Side-chain replacements in a nanobody directed at a thioesterase family protein

The target is a thioesterase family protein from Gemmatimonadetes.

Target sequence: MAHEFTYTRRVEFADTDAAGVAHFASFFRFMEEAEHAFYRSLGSSAYRIEEDRVEGMPRVSVSCDYLSPVRYDDELAVHIVVREKTAKAIGYEVRFDRLGGAEPVTVARGAMKVVHVTRGHGVRDWTVTELPAALLERIEVAPEPDPGPRHGGAA

Starting nanobody, numbered sequentially along the chain: QVQLQESGGGLVQPGGSLRLSCAASGFTISNYLLSWVRQAPGEGREWVSVIAGDTGFTYYVDSVKGRFTIARDNVKNTLYLLMDSLKSDDTAVYYCAKHRGGYSSYRAYHWGQGTQVTVSS

The two are predicted to dock like this:
Amino acid sequence: MAHEFTYTRRVEFADTDAAGVAHFASFFRFMEEAEHAFYRSLGSSAYRIEEDRVEGMPRVSVSCDYLSPVRYDDELAVHIVVREKTAKAIGYEVRFDRLGGAEPVTVARGAMKVVHVTRGHGVRDWTVTELPAALLERIEVAPEPDPGPRHGGAA
Amino acid sequence: QVQLQESGGGLVQPGGSLRLSCAASGFTISNYLLSWVRQAPGEGREWVSVIAGDTGFTYYVDSVKGRFTIARDNVKNTLYLLMDSLKSDDTAVYYCAKHRGGYSSYRAYHWGQGTQVTVSS
């Protein structure tokens, strides 16, 4: 059972604004990249064309709070954690860390919720349906965090 | 349960080499961001090296670039730090750390117990 995943990517020029800083909207693409990488790691996909239907995983809500800038060529870690799951939907928390400094620095926090949809070939309207079997069987809501040691260990 | 166990530390002369190991259990190392962090007596923590499992990204603090190499063995689920050309300034306890999603501060990591590296003549 999987409840978290870390995706990494470099900030490319196309992700930045005129100041060389990652555009706020790029973070939503980074979230989608991480989500799709998570599904691939479970043997599934966010979009499928089957013999009898088309399947998708649209976002129904998304948010991001920005804490520090990232620039062209920075390496970014995107941590996703499953916070809700139903038969038809998954909700994630997301944390963005900039790498390459003395300690990774959290630069943004976000959330997203997705639903599974299908339609028949040639059918106009989508229907919310059960998650693909791989996701339904292999994804769990993250367990409550274990209490960390108070000021224990090296951290 | 996540567990990280470091080994391979010891006493070595300047210019010597060591290989540190971090045996991981309870998670697959290739799916996470992993770090080597060192702490000398009376000093703060210093992130020495970082590796990302999905892209092969690596980072090294300037003082160890060209001397240290971070590596992993996904079959053994083990992280390594290969340390060459050791200097007295490298003397510290070396920790393996796994990043955790959804946490901040001290709870942002799972930590190992540490292994002592001492460089002296």

Every structure and binding effect described here is computed, not measured.

1. The replacement F57S, in CDR2, is predicted to stabilize the complex greatly. The starting nanobody cannot be placed reliably on the target, whereas this design adopts a defined pose with Ser57 just grazing target Glu75. A small polar residue probably fits beside this carboxylate better than a bulky phenyl ring. The design becomes the reference, the running best on which further replacements are made and judged.

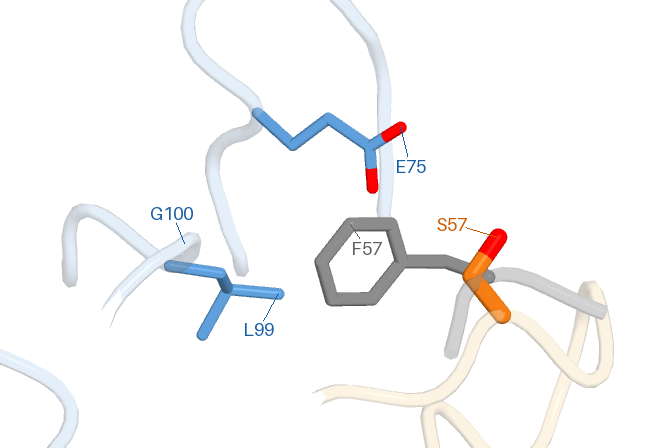
F57S near target Glu75, Leu99 and Gly100, with the old side chain in gray, the new one in orange and target residues in blue. Here and below, any dashes link polar atoms that lie close in one sampled model; the text follows the consensus of the predictions, so the two can differ.

2. For L33I, in CDR1, the predicted effect is strongly negative. Leu33 rests against target His79, Leu99 and Pro104, but with isoleucine no reliable pose emerges. The two residues are isomers, so shape is the likely cause: isoleucine branches closer to the backbone. Leu33 is retained.

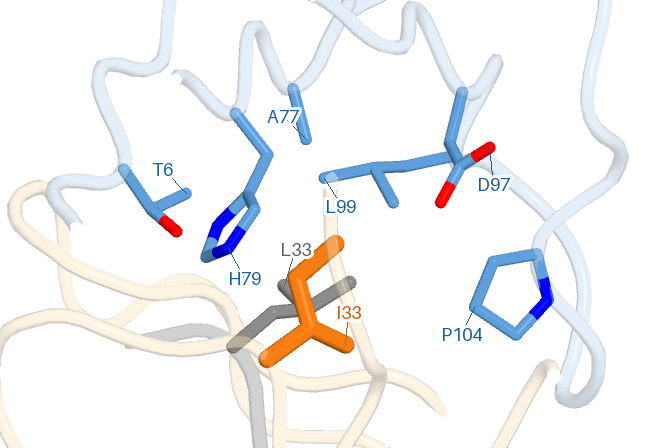
L33I with target His79, Leu99 and Pro104.

3. Y59H, in CDR2, has a positive predicted effect and enters the reference. Like tyrosine, His59 hydrogen-bonds to target Glu75 and lies against Leu99 and Gly100, but it adds a hydrogen bond to the Gly100 backbone. The smaller ring may suit this target loop better. Elsewhere, some packing is lost, while binder Thr55 and Gly102 gain hydrogen bonds to target Thr8 and Arg95, respectively.

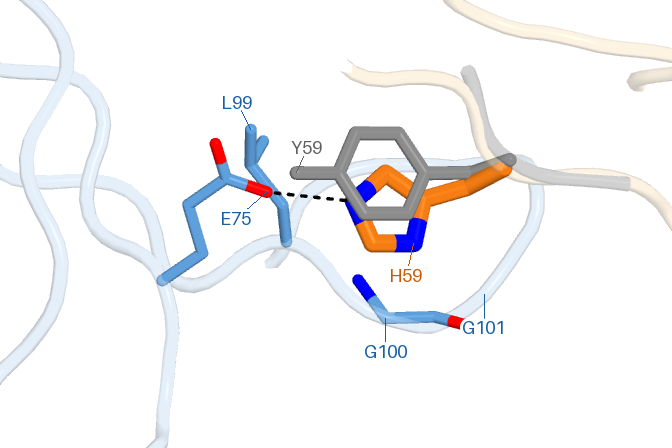
Y59H beside target Glu75, Leu99 and Gly100.

4. V50K, in CDR2, is predicted to destabilize the complex severely and is dropped. Val50 only brushes the target, whereas lysine meets target Leu99 and Ala102 and hydrogen-bonds to the backbone of Gly101 and Ala102. Meanwhile, binder His59 loses its hold on target Gly100, and framework Trp47 its hydrogen bond to target Glu103. The lysine may disturb its neighbours and pay a cost for burying its charge.

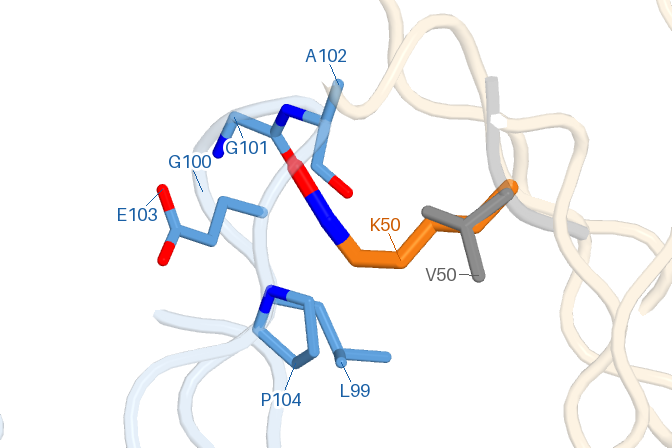
V50K and the target loop from Leu99 to Pro104.

5. With H59R, the predicted effect is negative, so histidine stays. Arginine forms a salt bridge with target Glu75 and bonds to the backbone of Leu99 and Gly100, but its packing shifts from Gly100 to Gly101, and binder Trp47 loses its bond to target Glu103. The contacts look favorable on balance and do not readily explain the result.

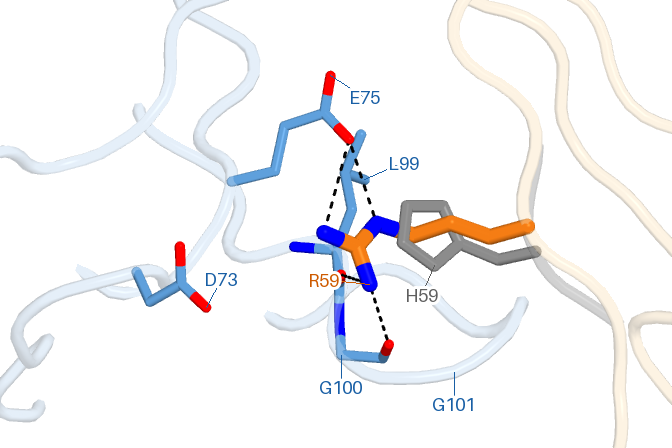
H59R with target Glu75, Leu99, Gly100 and Gly101.

6. D54K, in CDR2, is predicted to destabilize the complex greatly. Asp54 hydrogen-bonds to both the backbone and the side chain of target Thr8, while the lysine design has no dependable pose. A long cationic side chain that cannot accept hydrogen bonds may be ill suited to this strand. The reference is unchanged.

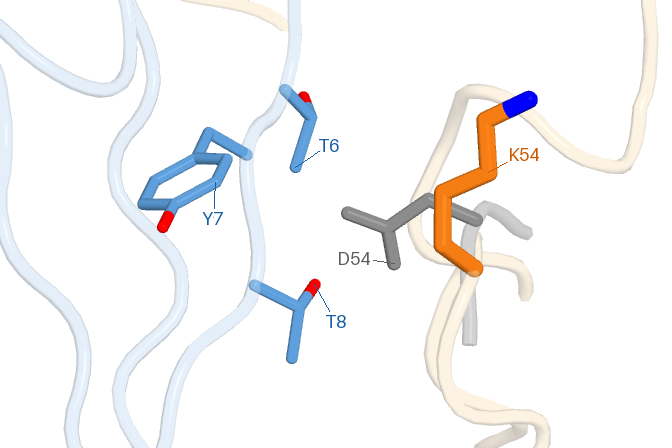
D54K near target Thr6, Tyr7 and Thr8.

7. The pair H59Y/Y103S, spanning CDR2 and CDR3, has a strongly negative predicted effect and is set aside. Restoring Tyr59 forfeits the bond to the target Gly100 backbone. Ser103 hydrogen-bonds to target Glu93 but gives up the tyrosine's packing on Glu93, Arg109 and Gly110 and its bond to the Gly110 backbone. The loss exceeds the gain in design 3, which suggests that both replacements contribute.

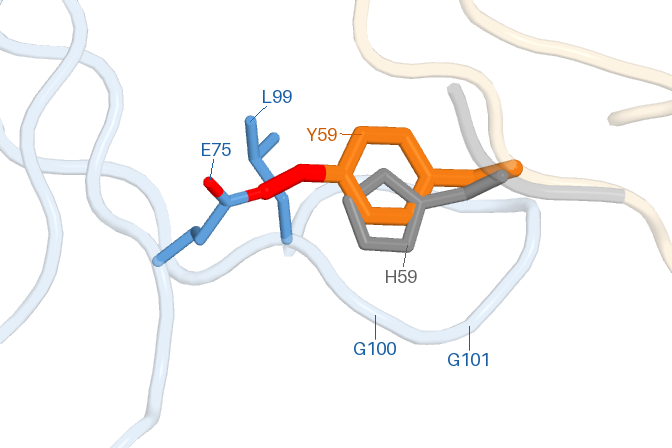
H59Y beside target Glu75, Leu99 and Gly100.

8. Y32F, in CDR1, is predicted to stabilize the complex and is carried forward. Tyr32 lies against target Glu4 alone, while Phe32 also reaches Phe5. Removing the hydroxyl may let the ring settle more closely on this strand.

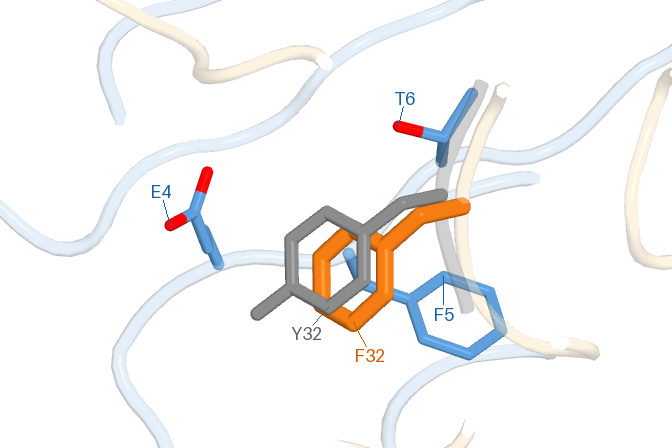
Y32F with target Glu4, Phe5 and Thr6.

9. The predicted effect of L33F is strongly negative, and leucine is kept. In the reference, Leu33 sits among target Thr6, Ala77, His79 and Leu99; with phenylalanine, the nanobody cannot be positioned with confidence. Together with design 2, this points to a site where hydrophobicity is not enough without the shape of leucine.

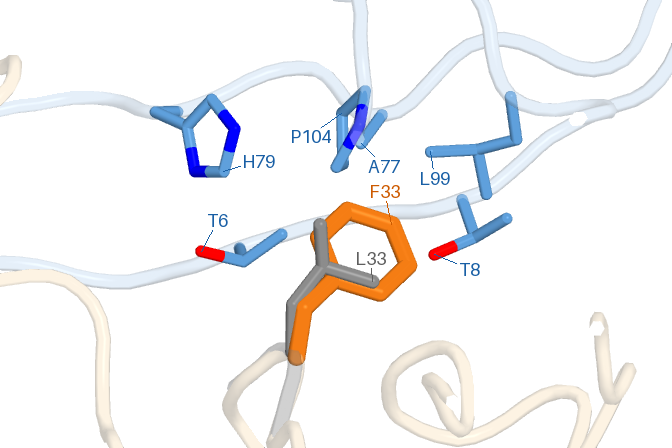
L33F, laid onto the earlier design's pose, among target Thr6, Ala77, His79 and Leu99.

10. S57G is predicted to destabilize the complex. Ser57 by now hydrogen-bonds to target Glu75, which glycine scarcely reaches, and the bond from binder Trp47 to target Glu103 also disappears. Serine thus seems to offer a useful hydroxyl as well as small size, and it remains.

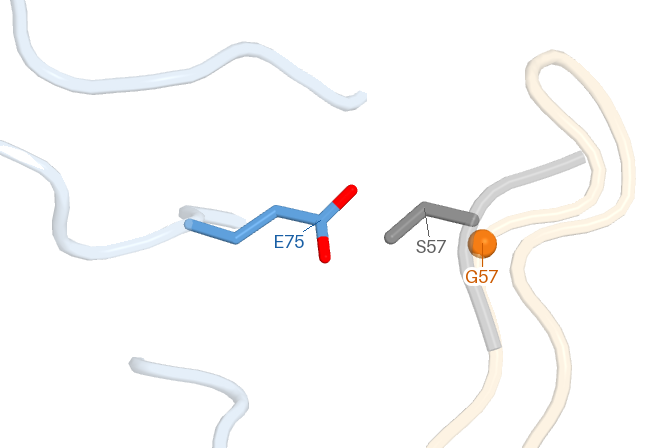
S57G next to target Glu75.

11. For Y106S/A108R, in CDR3, the predicted effect is positive, giving a new reference. Position 106 makes no lasting target contact before or after, and neither does Ala108. Arg108 forms a salt bridge with target Asp97, hydrogen-bonds to target Thr106 and lies against Arg95 despite their like charges. Binder Arg107 also gains contact with target Pro145. The new polar pairing is a plausible explanation, but neither replacement is tested alone.

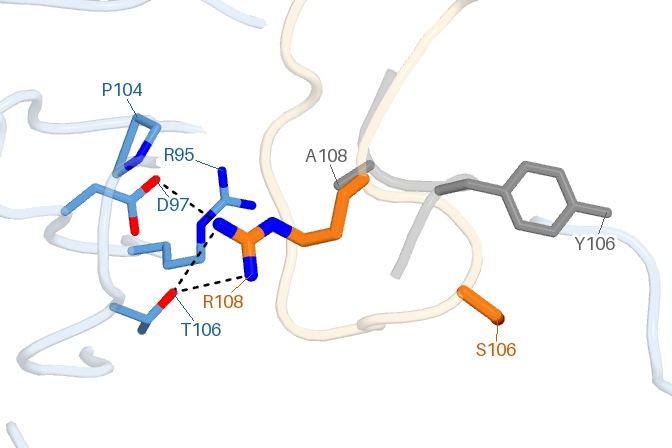
Y106S/A108R with target Arg95, Asp97, Pro104 and Thr106.

12. L33I/D54M is predicted to destabilize the complex markedly and is not adopted. Ile33 keeps target Leu99 but exchanges Ala77 and His79 for Thr6 and Thr8. Met54 touches target Phe5 and lacks the aspartate's hydrogen bonds to Thr8. Given design 2, isoleucine could account for the loss, leaving the share of methionine unknown.

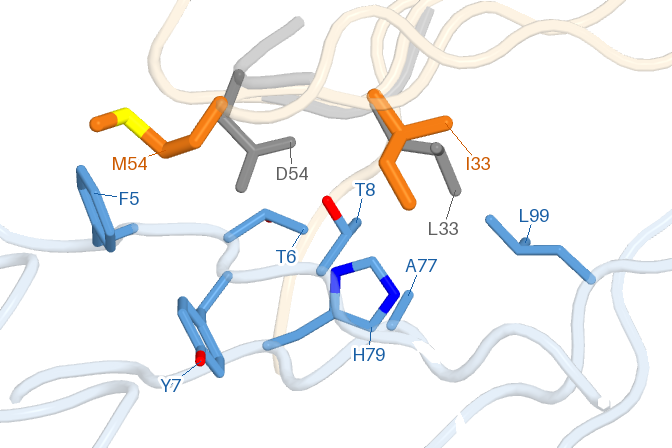
L33I/D54M among target Phe5, Thr6, Thr8, Ala77, His79 and Leu99.

13. G101A, in CDR3, leaves predicted stability essentially unchanged. The backbone hydrogen bond to target Glu4 persists, and the added methyl group meets target His79, Ile80 and Val81. There appears to be room for it, but the extra contact brings no evident benefit, and the reference keeps glycine.

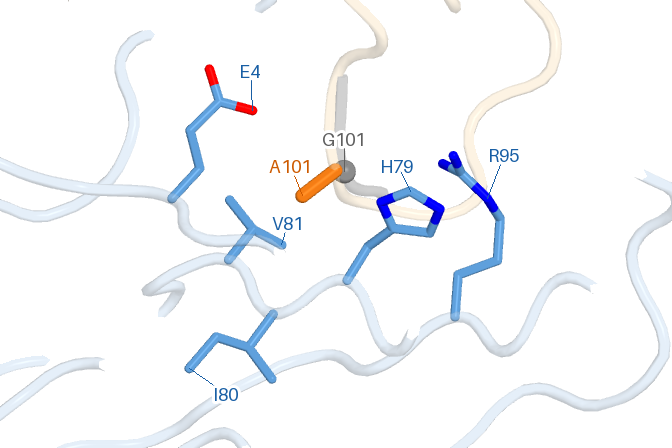
G101A near target Glu4, His79, Ile80 and Val81.

14. With Y103F, the predicted effect is neutral. Phenylalanine loses the hydrogen bond to the target Gly110 backbone, stays against Glu93 and Arg109, and adds Val94 and Arg95. Either the hydroxyl matters little or the wider packing compensates. Tyr103 is retained.

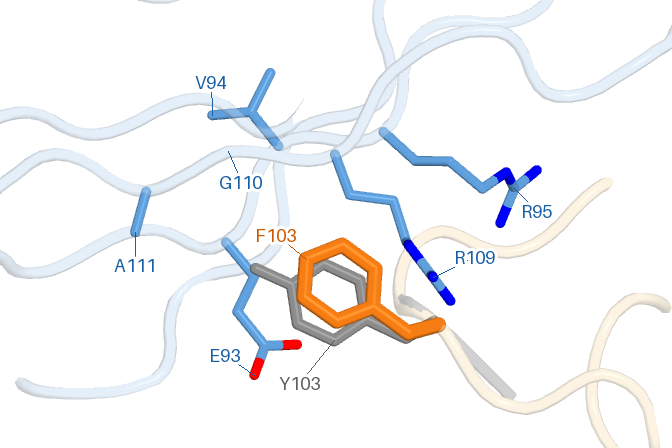
Y103F with target Glu93, Val94, Arg95, Arg109 and Gly110.

15. D54Q/Y103E has a negative predicted effect and is discarded. Gln54 trades the bonds to target Thr8 for contact with Phe5 and a bond to the Thr6 backbone. Glu103 still lies against target Glu93 and Arg109 and bonds to Glu93 through its backbone, but it loses the Gly110 bond and brings two carboxylates together. Repulsion may contribute, although the two replacements cannot be separated.

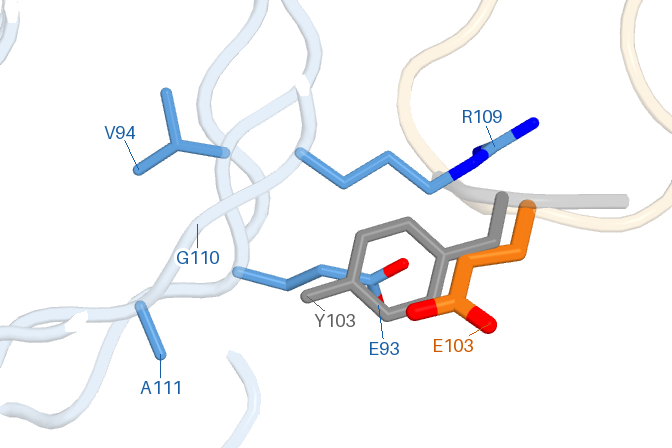
Y103E beside target Glu93, Arg109 and Gly110.

16. Y103M is predicted neither to stabilize nor to destabilize the complex appreciably, so the reference stands. Methionine preserves the packing on target Glu93 and Arg109 without bonding to Gly110. A large uncharged side chain therefore seems sufficient, whether or not it is aromatic.

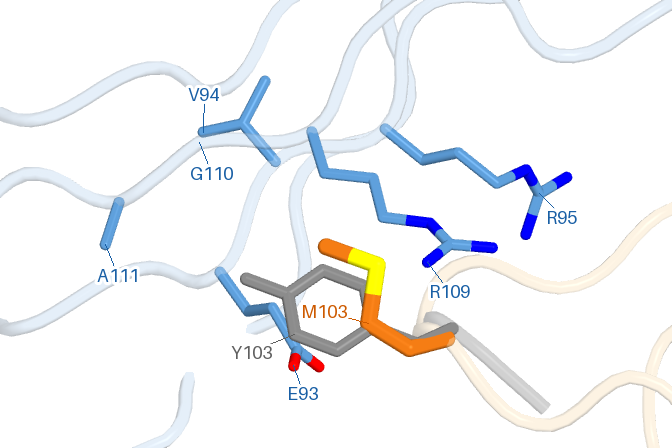
Y103M near target Glu93, Arg109 and Gly110.

17. H99Y, in CDR3, is predicted to destabilize the complex. Binder His99 rests on target Pro104, whereas tyrosine reaches His79 and hydrogen-bonds to Asp97. Binder Arg108 then loses its salt bridge to that aspartate, suggesting that the two side chains compete for one partner. Histidine is kept.

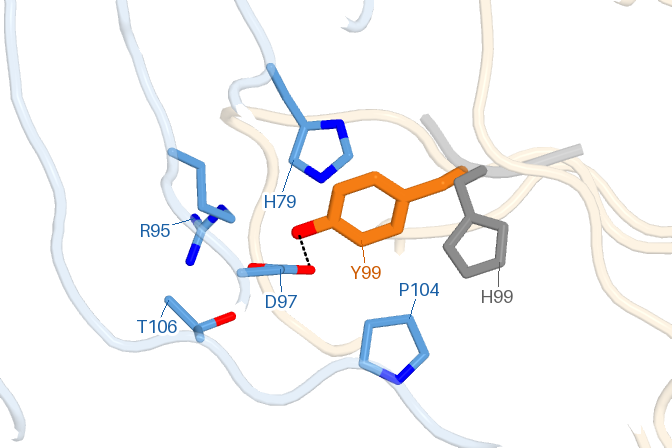
H99Y with target His79, Asp97 and Pro104.

18. For D54Y, little change in stability is predicted, and aspartate remains. Tyrosine gives up the hydrogen bonds to target Thr8 and lies against Phe5, Tyr7 and Ala37, while binder Thr55 gains contact with target Thr8 and a bond to Glu75. Aromatic packing and these neighbouring gains apparently offset the lost polar contacts.

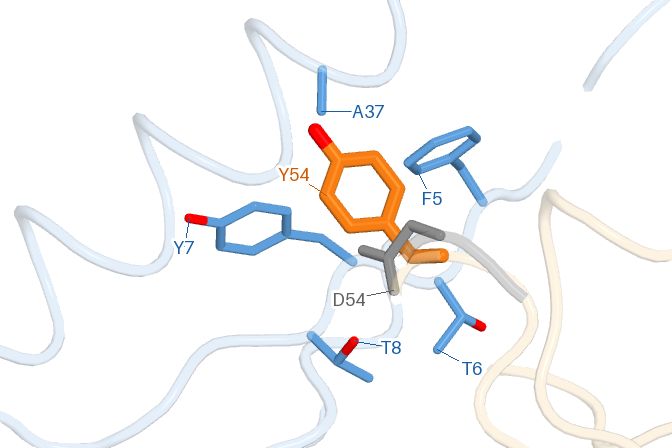
D54Y among target Phe5, Tyr7, Thr8 and Ala37.

The best design overall is design 11, which carries Y32F/F57S/Y59H/Y106S/A108R. Together these replacements are predicted to stabilize the complex greatly relative to the start, and the interface is modelled with confidence.

Final sequence: QVQLQESGGGLVQPGGSLRLSCAASGFTISNFLLSWVRQAPGEGREWVSVIAGDTGSTHYVDSVKGRFTIARDNVKNTLYLLMDSLKSDDTAVYYCAKHRGGYSSSRRYHWGQGTQVTVSS

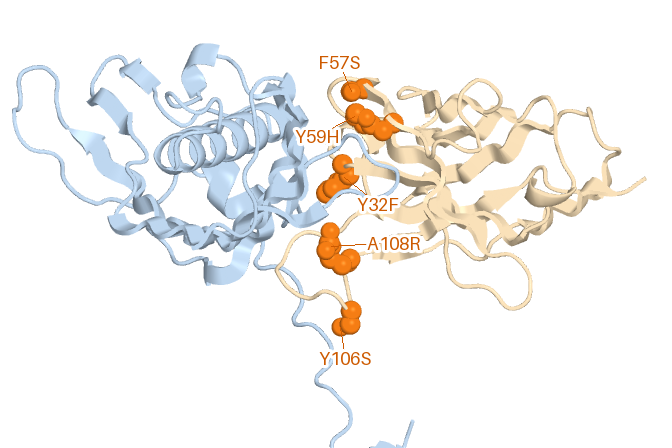
The whole final complex, with the target in pale blue, the binder in pale orange and the side chains that differ from the start as orange spheres.

Against this target, the predictions favor a binder that covers the exposed strands and the loop from Leu99 to Pro104. In CDR1, they favor leucine at 33, fitted against target Ala77, His79 and Leu99, and phenylalanine at 32, over Glu4 and Phe5. In CDR2, they favor compact polar residues, Ser57 and His59, around target Glu75. Position 54 can either hydrogen-bond to target Thr8 as aspartate or pack near Phe5 and Tyr7 as tyrosine.

In CDR3, the favored pattern has a large uncharged residue at 103, across target Glu93 and Arg109. The best model also has salt bridges from binder Lys98 to target Glu4 and from binder Arg108, introduced together with Ser106, to target Asp97, while the loop's backbone bonds to target Glu4 and Arg95.

The predictions disfavor isoleucine or phenylalanine at binder position 33, lysine at 50 or 54, phenylalanine or glycine at 57, arginine or tyrosine at 59, and tyrosine at 99. Serine and glutamate at 103 are also suspect, though each is seen only alongside another replacement. A new contact is best weighed against the interactions it takes from neighbouring residues.